The target is a DUF1844 domain-containing protein from Actinomycetota, and the binder is an antibody Fv.

Target sequence: MSGTSSDEARDIAEVPAVEVINTVAVHLLSAAAVKCGLADDPESQLDLDEARKLINALAGLVTASAPELGDHHARALRDGLRTVQLAFREASHFPDEPGKGPGEKWTGPVN

Starting heavy-chain and light-chain sequences, each numbered sequentially from its first residue: VH: EVQLVESGGGLVQPGKSLKLSCEASGFKFIIYIDHWVRQAPGRGLESVAYILNKRSLKKYADAVKGRFTVSRDNAKNLLFLQMNILKSEDTAMYYCARKFFGIIYWGQGTMVTVSS VL: DIQMTQSPSSLPASLGDRVTINCQASQDVDEYLNWYQQKPGKAPKLLIYYADELADGVPSRFSGSGSGRDSSFTISSLESEDIGSYYCQQTWGFLLTFGPGTKLEIK

A model of the two together, with the target as the first chain:
């Protein structure tokens, strides 16, 4: 119990897997949102090639880990994922066919 | 805490214009979608327009396309609805709303009456 | 646009009744569906989000269920303060759409 009041989970060996997964998923979601132009400087930050990579990674992670995350966390992450998928589609000059957009091989078509 | 306050409603003649404002505060995350939703007296809720945070990506209901414009002033945290060529059918309570994941926060509304 | 329908449109009921309102979407909206209560002259009040999660401060007599295209909302035992209009609403897409509403009245 030494010094535990100041101990944020800095040692990865002591961090529960669900917390690691959720932290990574939130980072992927935030980065994807920036690349979809949803942050404070959309004109300089929009990059759909990068957004596609991040959304694909996020969709795979959320889909694979949903059973371990629990319903509340998984629902929020899926909701966020869908938001960036739709933002990606709205920003695209040449929208992907249904089922072919980023993450959609895991989530199915977004509408 | 998220708080939304609408203003700018009032009585206006058909064919005239009106601009609604919504001030948002207390928001801590970067992913949200802002909306205008209206309700005619004795009727149900009808979406008017939406805009993504910090972008000019926006869509309109068919009934208002070409007449209404949604916009945002990011520096002042304000959402606007410019309503041109108003019709009696546009008479409604206008709400701003912000979607934050599954939850939607609502303002209290501002009344717009279009009447001769 | 995702069109929402709702039944019944008007629901007379007695205190203590179990009340169920149904909602249908024109396409699969998964669990991204909310239920609201609205009193005259007031903004909608969120009751249920993600189809079945109770919003803060909402009594446990309210519940929701369903996914995909079909969902339902239930009041297990009607109380007098539950009178008002009820709307389902999808959050699957960016453009929010609402059911036409159900007016709940005491017989």

Every structure and outcome here is computed: a structure prediction model's interface score, not a laboratory assay, decides whether a variant counts as stronger or weaker.

The first variant carries one heavy-chain mutation, L57M, in CDR-H2. Leu57 packs against target Glu90, touching the carbon part of that acidic side chain. With Met there, predicted affinity rises, and the variant becomes the incumbent. Met57 still packs on Glu90, so the listed contacts don't explain the gain. Met is longer and more flexible than Leu, which may let it fit this spot a little better.

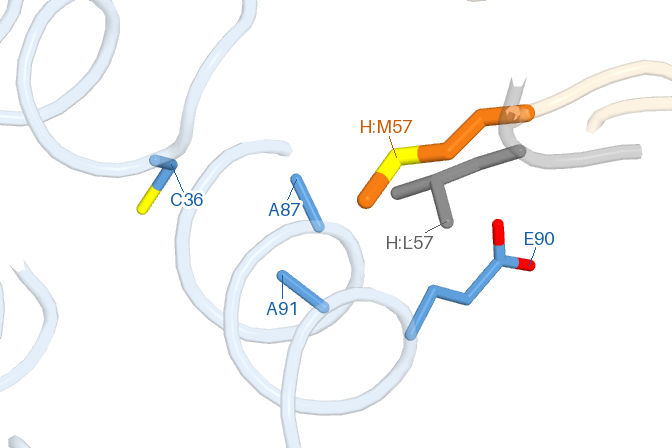
Heavy-chain L57M beside target Cys36, Ala87, Glu90 and Ala91, with the old side chain in gray, the new one in orange and the target's residues in blue. The close-ups each come from a single predicted structure, whose polar contacts are dashed; the description keeps to bonds found in a majority of the models.

Next comes light-chain E31F, in CDR-L1. Glu31 forms a salt bridge with target Arg75, a pairing of opposite charges. The mutation gives up that charge for an aromatic ring. It is predicted to boost binding, and Phe31 joins the incumbent. The ring now packs on Arg75, while light-chain Tyr50 gains a hydrogen bond from its backbone to the same residue. A likely reason is that an aromatic ring can stack well on a broad, cationic arginine side chain, and Arg75 still has acidic partners in light-chain Asp52 and Glu53.

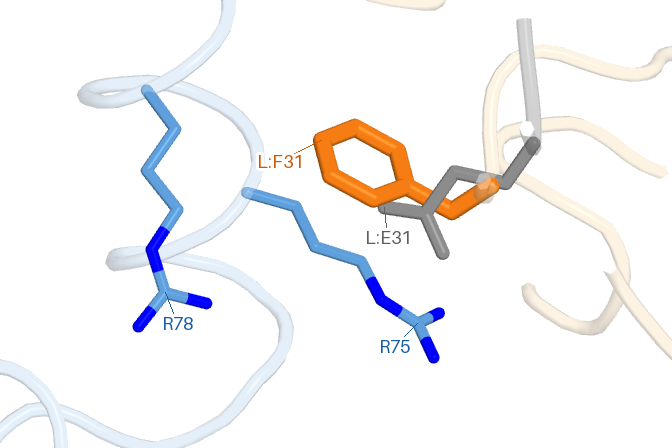
Light-chain E31F beside target Arg75 and Arg78.

The following variant combines four mutations: heavy-chain I31Y/N53F/R55H and light-chain W92E. In the incumbent, heavy-chain Ile31 packs on target Leu29, Ala33 and Thr83. The side chain of Asn53 hydrogen-bonds to the backbone of Gly37 and packs on Leu38, and Arg55 makes a salt bridge with Glu43. Light-chain Trp92 packs on Arg82 and Asn111, and its backbone hydrogen-bonds to Arg82. Predicted affinity falls sharply, and the incumbent stands. Tyr31 now reaches Ala33 and Leu38, and Phe53 spreads over Leu38, Thr83, Ala87 and Glu90, but His55 loses Glu43 and Glu92 keeps only its backbone bond. The lost salt bridge and lost packing probably contribute, though the combination cannot say which mutation matters most.

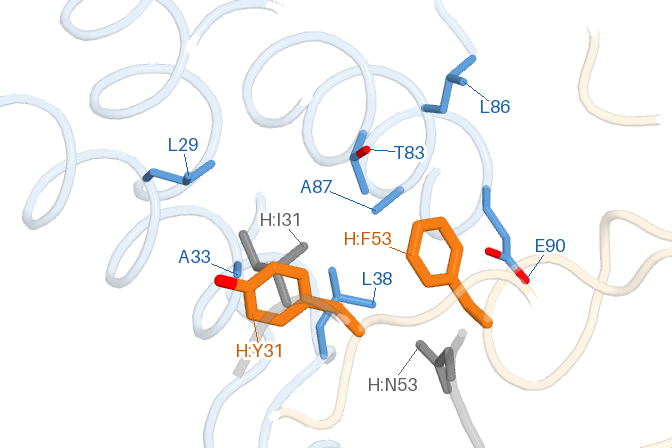
Heavy-chain N53F and I31Y beside target Leu29, Ala33, Leu38, Thr83, Leu86, Ala87 and Glu90.

Another four-part variant joins heavy-chain K54D/S56I/F101L with light-chain W92F. Lys54 packs on target Pro42, and Ser56 makes only slight contact with Glu90. Phe101, in CDR-H3, packs on Leu29, Ala76 and Gly80. Trp92 has the Arg82 and Asn111 contacts already described. This variant is expected to be a much weaker binder, so none of its mutations is carried forward. Asp54 shifts to Leu38, Ile56 adds little, and Leu101 makes only loose contact with Ala76, Asp79 and Gly80. Phe92 keeps its hold on Arg82 but not on Asn111. The smaller, non-aromatic Leu101 probably fills less of the surface, but its share of the loss is not isolated.

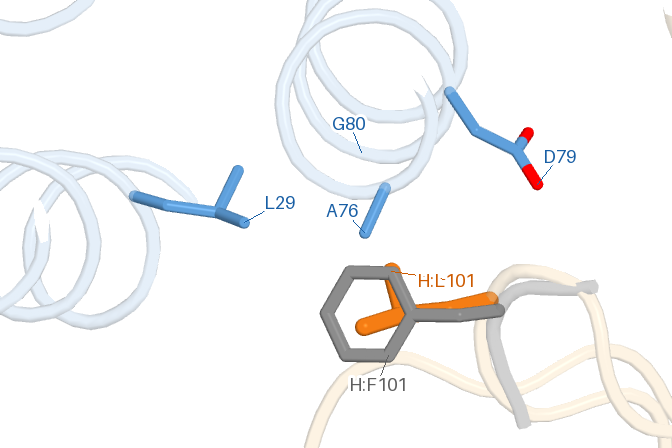
Heavy-chain F101L beside target Leu29, Ala76, Asp79 and Gly80.

Heavy-chain R55Y is then tried alone. Arg55 sits in CDR-H2, where it packs on target Glu43 and forms a salt bridge with it. Replacing it leaves predicted affinity essentially level, and the incumbent keeps Arg55. Tyr55 packs on Pro42 and Glu43 instead, while heavy-chain Ile31 loses its contact with Thr83. The new aromatic packing may roughly make up for the missing charge pair.

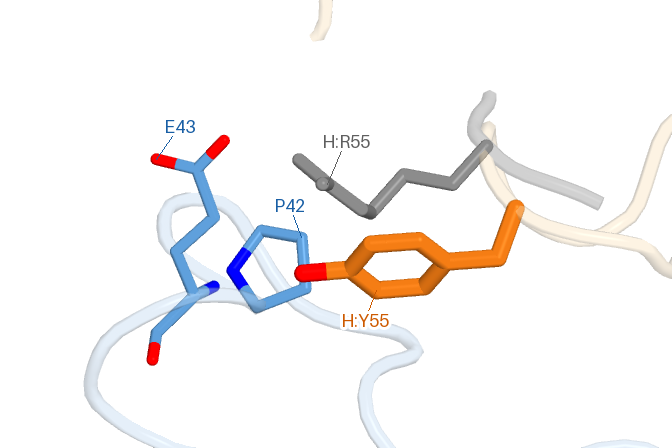
Heavy-chain R55Y beside target Pro42 and Glu43.

A further combination is heavy-chain I30V/K99D/F101L with light-chain W92F. Ile30 packs on target Ala33, and Lys99 forms a salt bridge with Asp79. Phe101 and Trp92 have the contacts given above. The set is predicted to diminish binding, and the incumbent is unchanged. Val30 moves to Ala39, Asp99 has no steady target partner, and Leu101 again touches its neighbors only lightly. Phe92 still packs on Arg82. Putting an acidic Asp where a Lys had faced Asp79 swaps attraction for likely repulsion, a plausible part of the loss, but four simultaneous changes leave the blame shared.

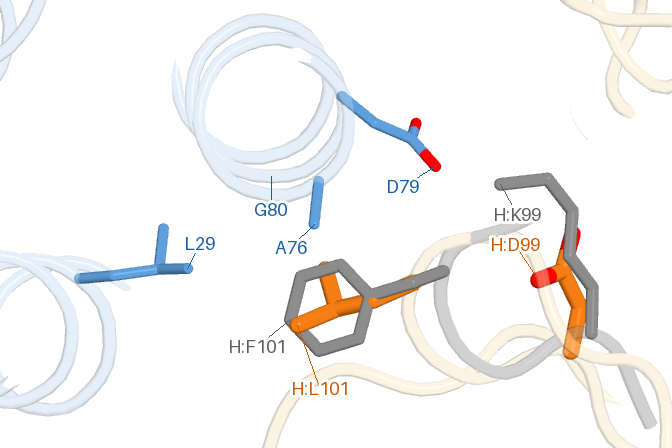
Heavy-chain F101L and K99D beside target Leu29, Ala76, Asp79 and Gly80.

Heavy-chain K28T changes a CDR-H1 residue that has no steady contact with the target. Predicted affinity neither rises nor falls appreciably, and Lys28 stays in the incumbent. Thr28 has no steady contact either, so a neutral result is unsurprising.

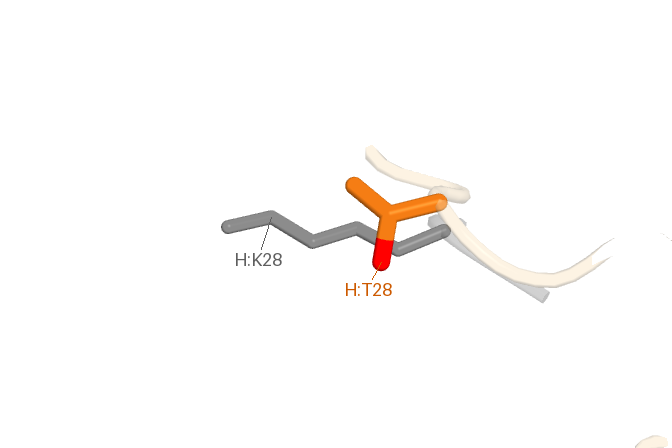
Heavy-chain K28T, with no target residue close enough to be drawn.

Light-chain Y32A trims a CDR-L1 side chain that packs on target Asp79. The mutation is expected to hurt, and the incumbent retains Tyr32. Ala32 only grazes Arg82. Several heavy-chain contacts shift as well: Tyr50 gains a hydrogen bond to Glu90 and Leu52 packs on Ala87, while Ile30 loses Ala33 and Ile31 loses Thr83. These gains evidently do not compensate for removing the ring, probably because Ala is too small to cover the same surface.

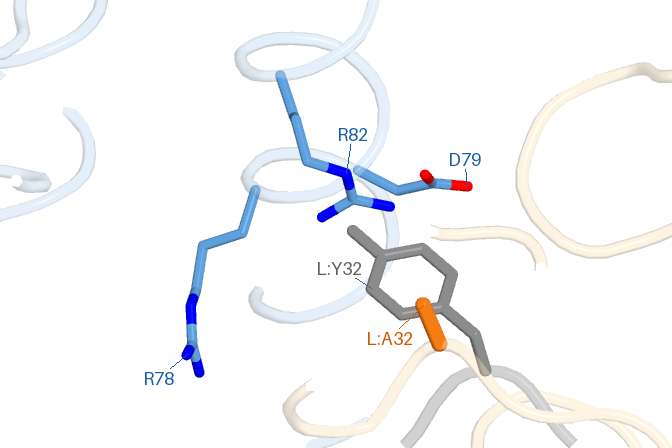
Light-chain Y32A beside target Arg78, Asp79 and Arg82.

Light-chain F31D returns an acidic residue to position 31, where the incumbent's Phe packs on target Arg75. The result is a weaker predicted binder, and Phe31 remains. Asp31 does form a salt bridge with Arg75, so a charge pair alone does not replace the ring. Glu31, also acidic, ranks below Phe31 too. The likely lesson is that packing on this arginine is worth more than one further negative charge beside it.

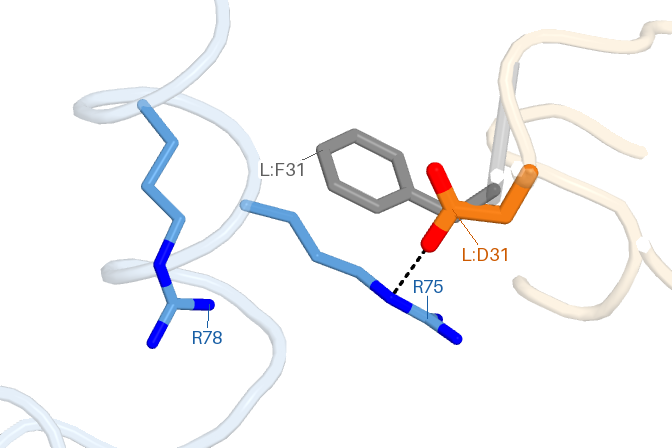
Light-chain F31D beside target Arg75 and Arg78.

Light-chain W92S tests CDR-L3 by itself. Trp92 packs on target Arg82 and Asn111 and makes a backbone hydrogen bond to Arg82. With Ser, predicted affinity drops, and Trp92 stays. The backbone bond survives because it does not depend on the side chain, but the packing is gone. The loss therefore probably reflects the missing large aromatic surface.

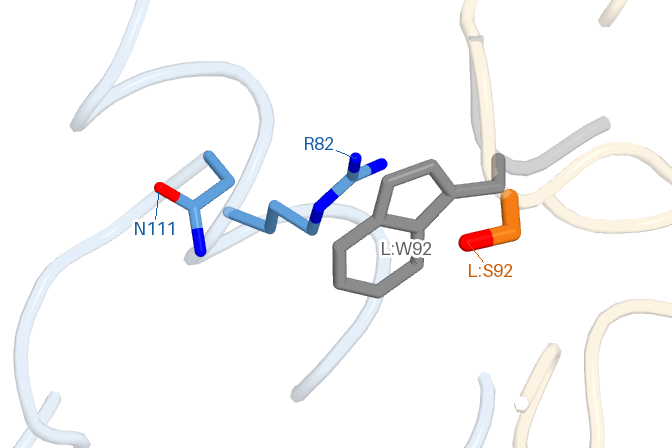
Light-chain W92S beside target Arg82 and Asn111.

The next variant brings together heavy-chain I30P/I31F and light-chain F31W/D52W. In the incumbent, heavy-chain Ile30 packs on target Ala33, and heavy-chain Ile31 packs on Leu29, Ala33 and Thr83. Light-chain Phe31 packs on Arg75, and Asp52 forms a salt bridge with it. Together the mutations are expected to weaken binding, and all four are left out. Pro30 moves to Ser30 of the target, and heavy-chain Phe31 trades Thr83 for Leu38. Light-chain Trp31 reaches Arg75, Arg78 and Asp79, and Trp52 packs on Arg75 without a salt bridge. More aromatic contact does not rescue the set. Light-chain Glu53 now also lies near target Asp71, a like-charge pairing that may be unfavorable, but no single cause stands out.

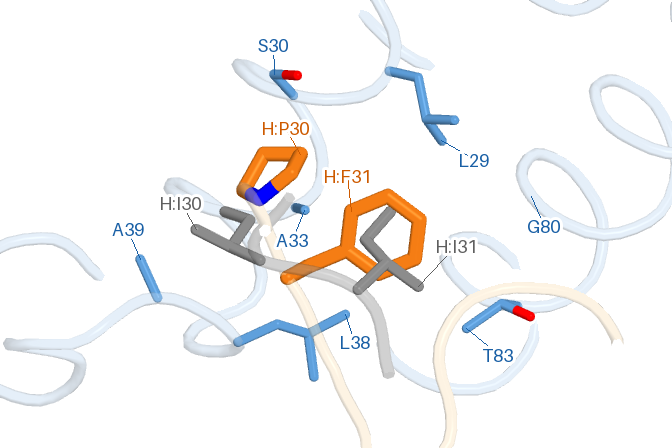
Heavy-chain I31F and I30P beside target Leu29, Ser30, Ala33, Leu38, Ala39, Gly80 and Thr83.

Another combination consists of heavy-chain K28T with light-chain E53F/W92F/G93N. Lys28 and Gly93 have no steady target contacts. Glu53, in CDR-L2, packs on target His72, hydrogen-bonds to it and forms a salt bridge with Arg75. Trp92 holds Arg82 and Asn111. Predicted affinity rises, and the whole set becomes the incumbent. Phe53 now packs on Asp71, His72 and Arg75, and light-chain Tyr49 gains packing and a hydrogen bond to His72. Phe92 keeps all of Trp92's listed contacts, while Thr28 and Asn93 still have no steady ones. The added aromatic packing around His72 may help, but the gain belongs to the set. K28T alone is neutral against the previous incumbent.

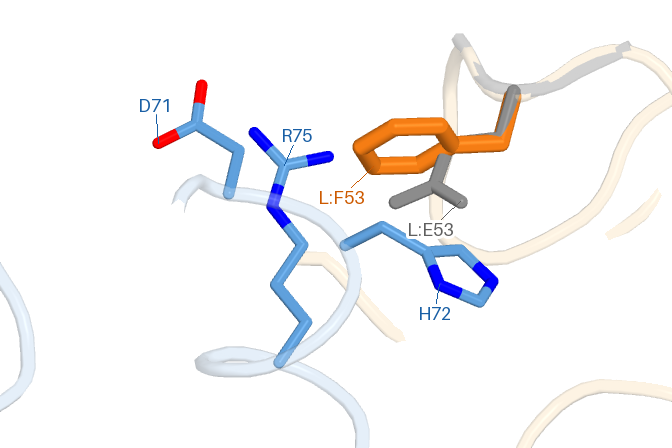
Light-chain E53F beside target Asp71, His72 and Arg75.

Light-chain F53E now puts Glu back at position 53 while leaving the other three mutations in place. Phe53 packs on target Asp71, His72 and Arg75. Binding is predicted to be about as strong either way, and the incumbent keeps Phe53. Glu53 recovers its hydrogen bond to His72 and its salt bridge with Arg75, while Tyr49 loses its contacts with His72. Polar pairing and aromatic packing seem to be near-equal solutions here, so E53F by itself does not account for the preceding gain.

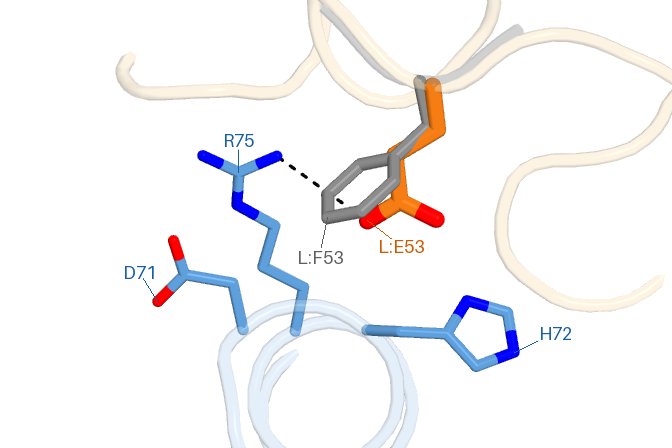
Light-chain F53E beside target Asp71, His72 and Arg75.

Light-chain D52P removes another acidic partner of target Arg75, since Asp52 forms a salt bridge with it. No clear change in predicted affinity follows, and Asp52 is retained. Pro52 makes only slight contact with Arg75, and Phe53 loses its packing there. The salt bridge appears dispensable in this setting, perhaps because Phe31 and Tyr50 still engage the arginine.

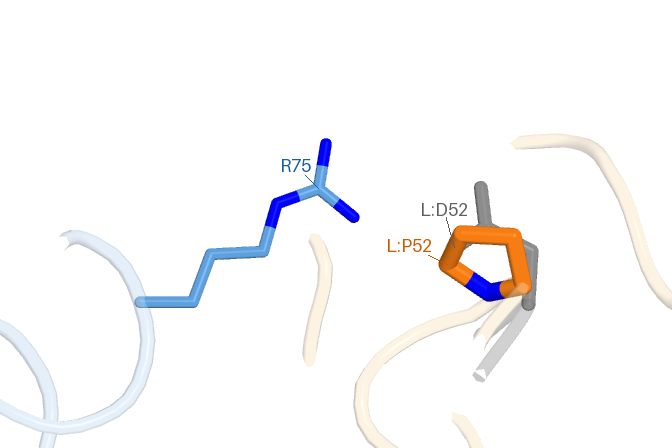
Light-chain D52P beside target Arg75.

Heavy-chain G102E places a larger, acidic side chain in CDR-H3, where Gly102 only skims target Asp79. The mutation is predicted to diminish binding, so Gly102 stays. Glu102 makes slight contact with His72 and Asp79. In CDR-H1, Phe29 loses Val26 and Leu29 of the target, and Ile30 loses Ala39. Negative charge close to Asp79 is a likely handicap, although added bulk could also contribute.

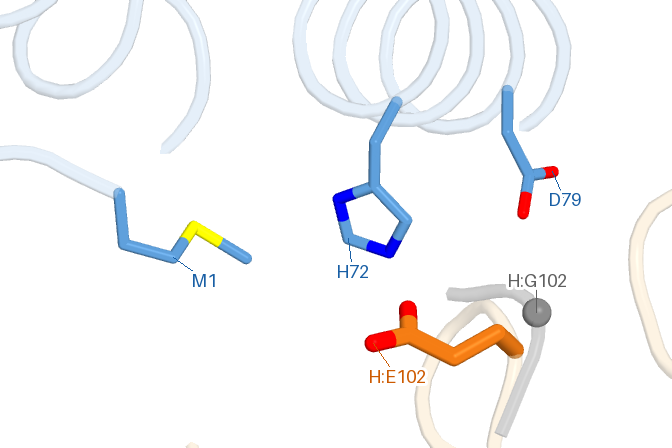
Heavy-chain G102E beside target Met1, His72 and Asp79.

Light-chain F92Y adds a hydroxyl group to the ring that packs on target Arg82 and Asn111. Predicted affinity stays about the same, and Phe92 remains in the incumbent. Tyr92 keeps the backbone hydrogen bond and the packing on Arg82, and its side chain now hydrogen-bonds to the backbone of Asn111. That extra polar contact brings no visible benefit. The shared aromatic ring probably matters more.

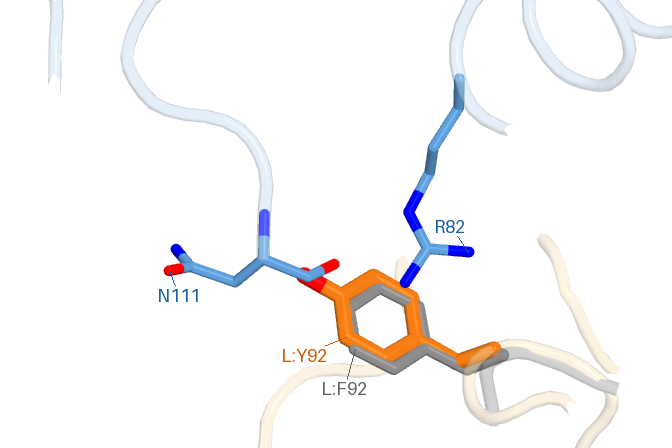
Light-chain F92Y beside target Arg82 and Asn111.

The overall best design is therefore the incumbent with heavy-chain K28T/L57M and light-chain E31F/E53F/W92F/G93N. It is predicted to bind far more strongly than the starting design.

Final heavy-chain and light-chain sequences: VH: EVQLVESGGGLVQPGKSLKLSCEASGFTFIIYIDHWVRQAPGRGLESVAYILNKRSMKKYADAVKGRFTVSRDNAKNLLFLQMNILKSEDTAMYYCARKFFGIIYWGQGTMVTVSS VL: DIQMTQSPSSLPASLGDRVTINCQASQDVDFYLNWYQQKPGKAPKLLIYYADFLADGVPSRFSGSGSGRDSSFTISSLESEDIGSYYCQQTFNFLLTFGPGTKLEIK

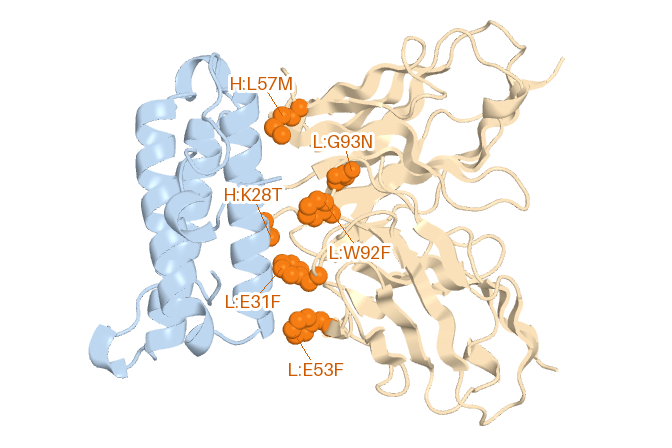
The whole final complex, with the target in pale blue, the binder in pale orange and the side chains that differ from the start shown as orange spheres.

For this target, the predictions favor a light chain that lays aromatic rings along the charged helix surface. Position 31 wants Phe against Arg75, since Glu and Asp both rank lower despite their salt bridges. Position 32 wants Tyr rather than Ala near Asp79. Position 92 wants an aromatic residue against Arg82: Phe and Tyr perform alike, while Ser in place of Trp costs predicted affinity. Position 53 accepts either Phe or Glu, and position 52 tolerates Asp or Pro.

On the heavy chain, Met57 is favored over Leu near Glu90. Phe101 fills a surface formed by Leu29, Ala76 and Gly80, and Lys99 pairs with Asp79. Keeping both is sensible, but the evidence is indirect, because their replacements are tested only in combinations. Position 102 favors small, uncharged Gly over Glu. Position 55 tolerates Arg or Tyr, and position 28 accepts Lys or Thr.

The main things to avoid are acidic side chains facing Asp79 and the loss of aromatic surface at light-chain positions 32 and 92. A new contact or salt bridge is not enough by itself: what matters is whether it replaces something the predictions value more.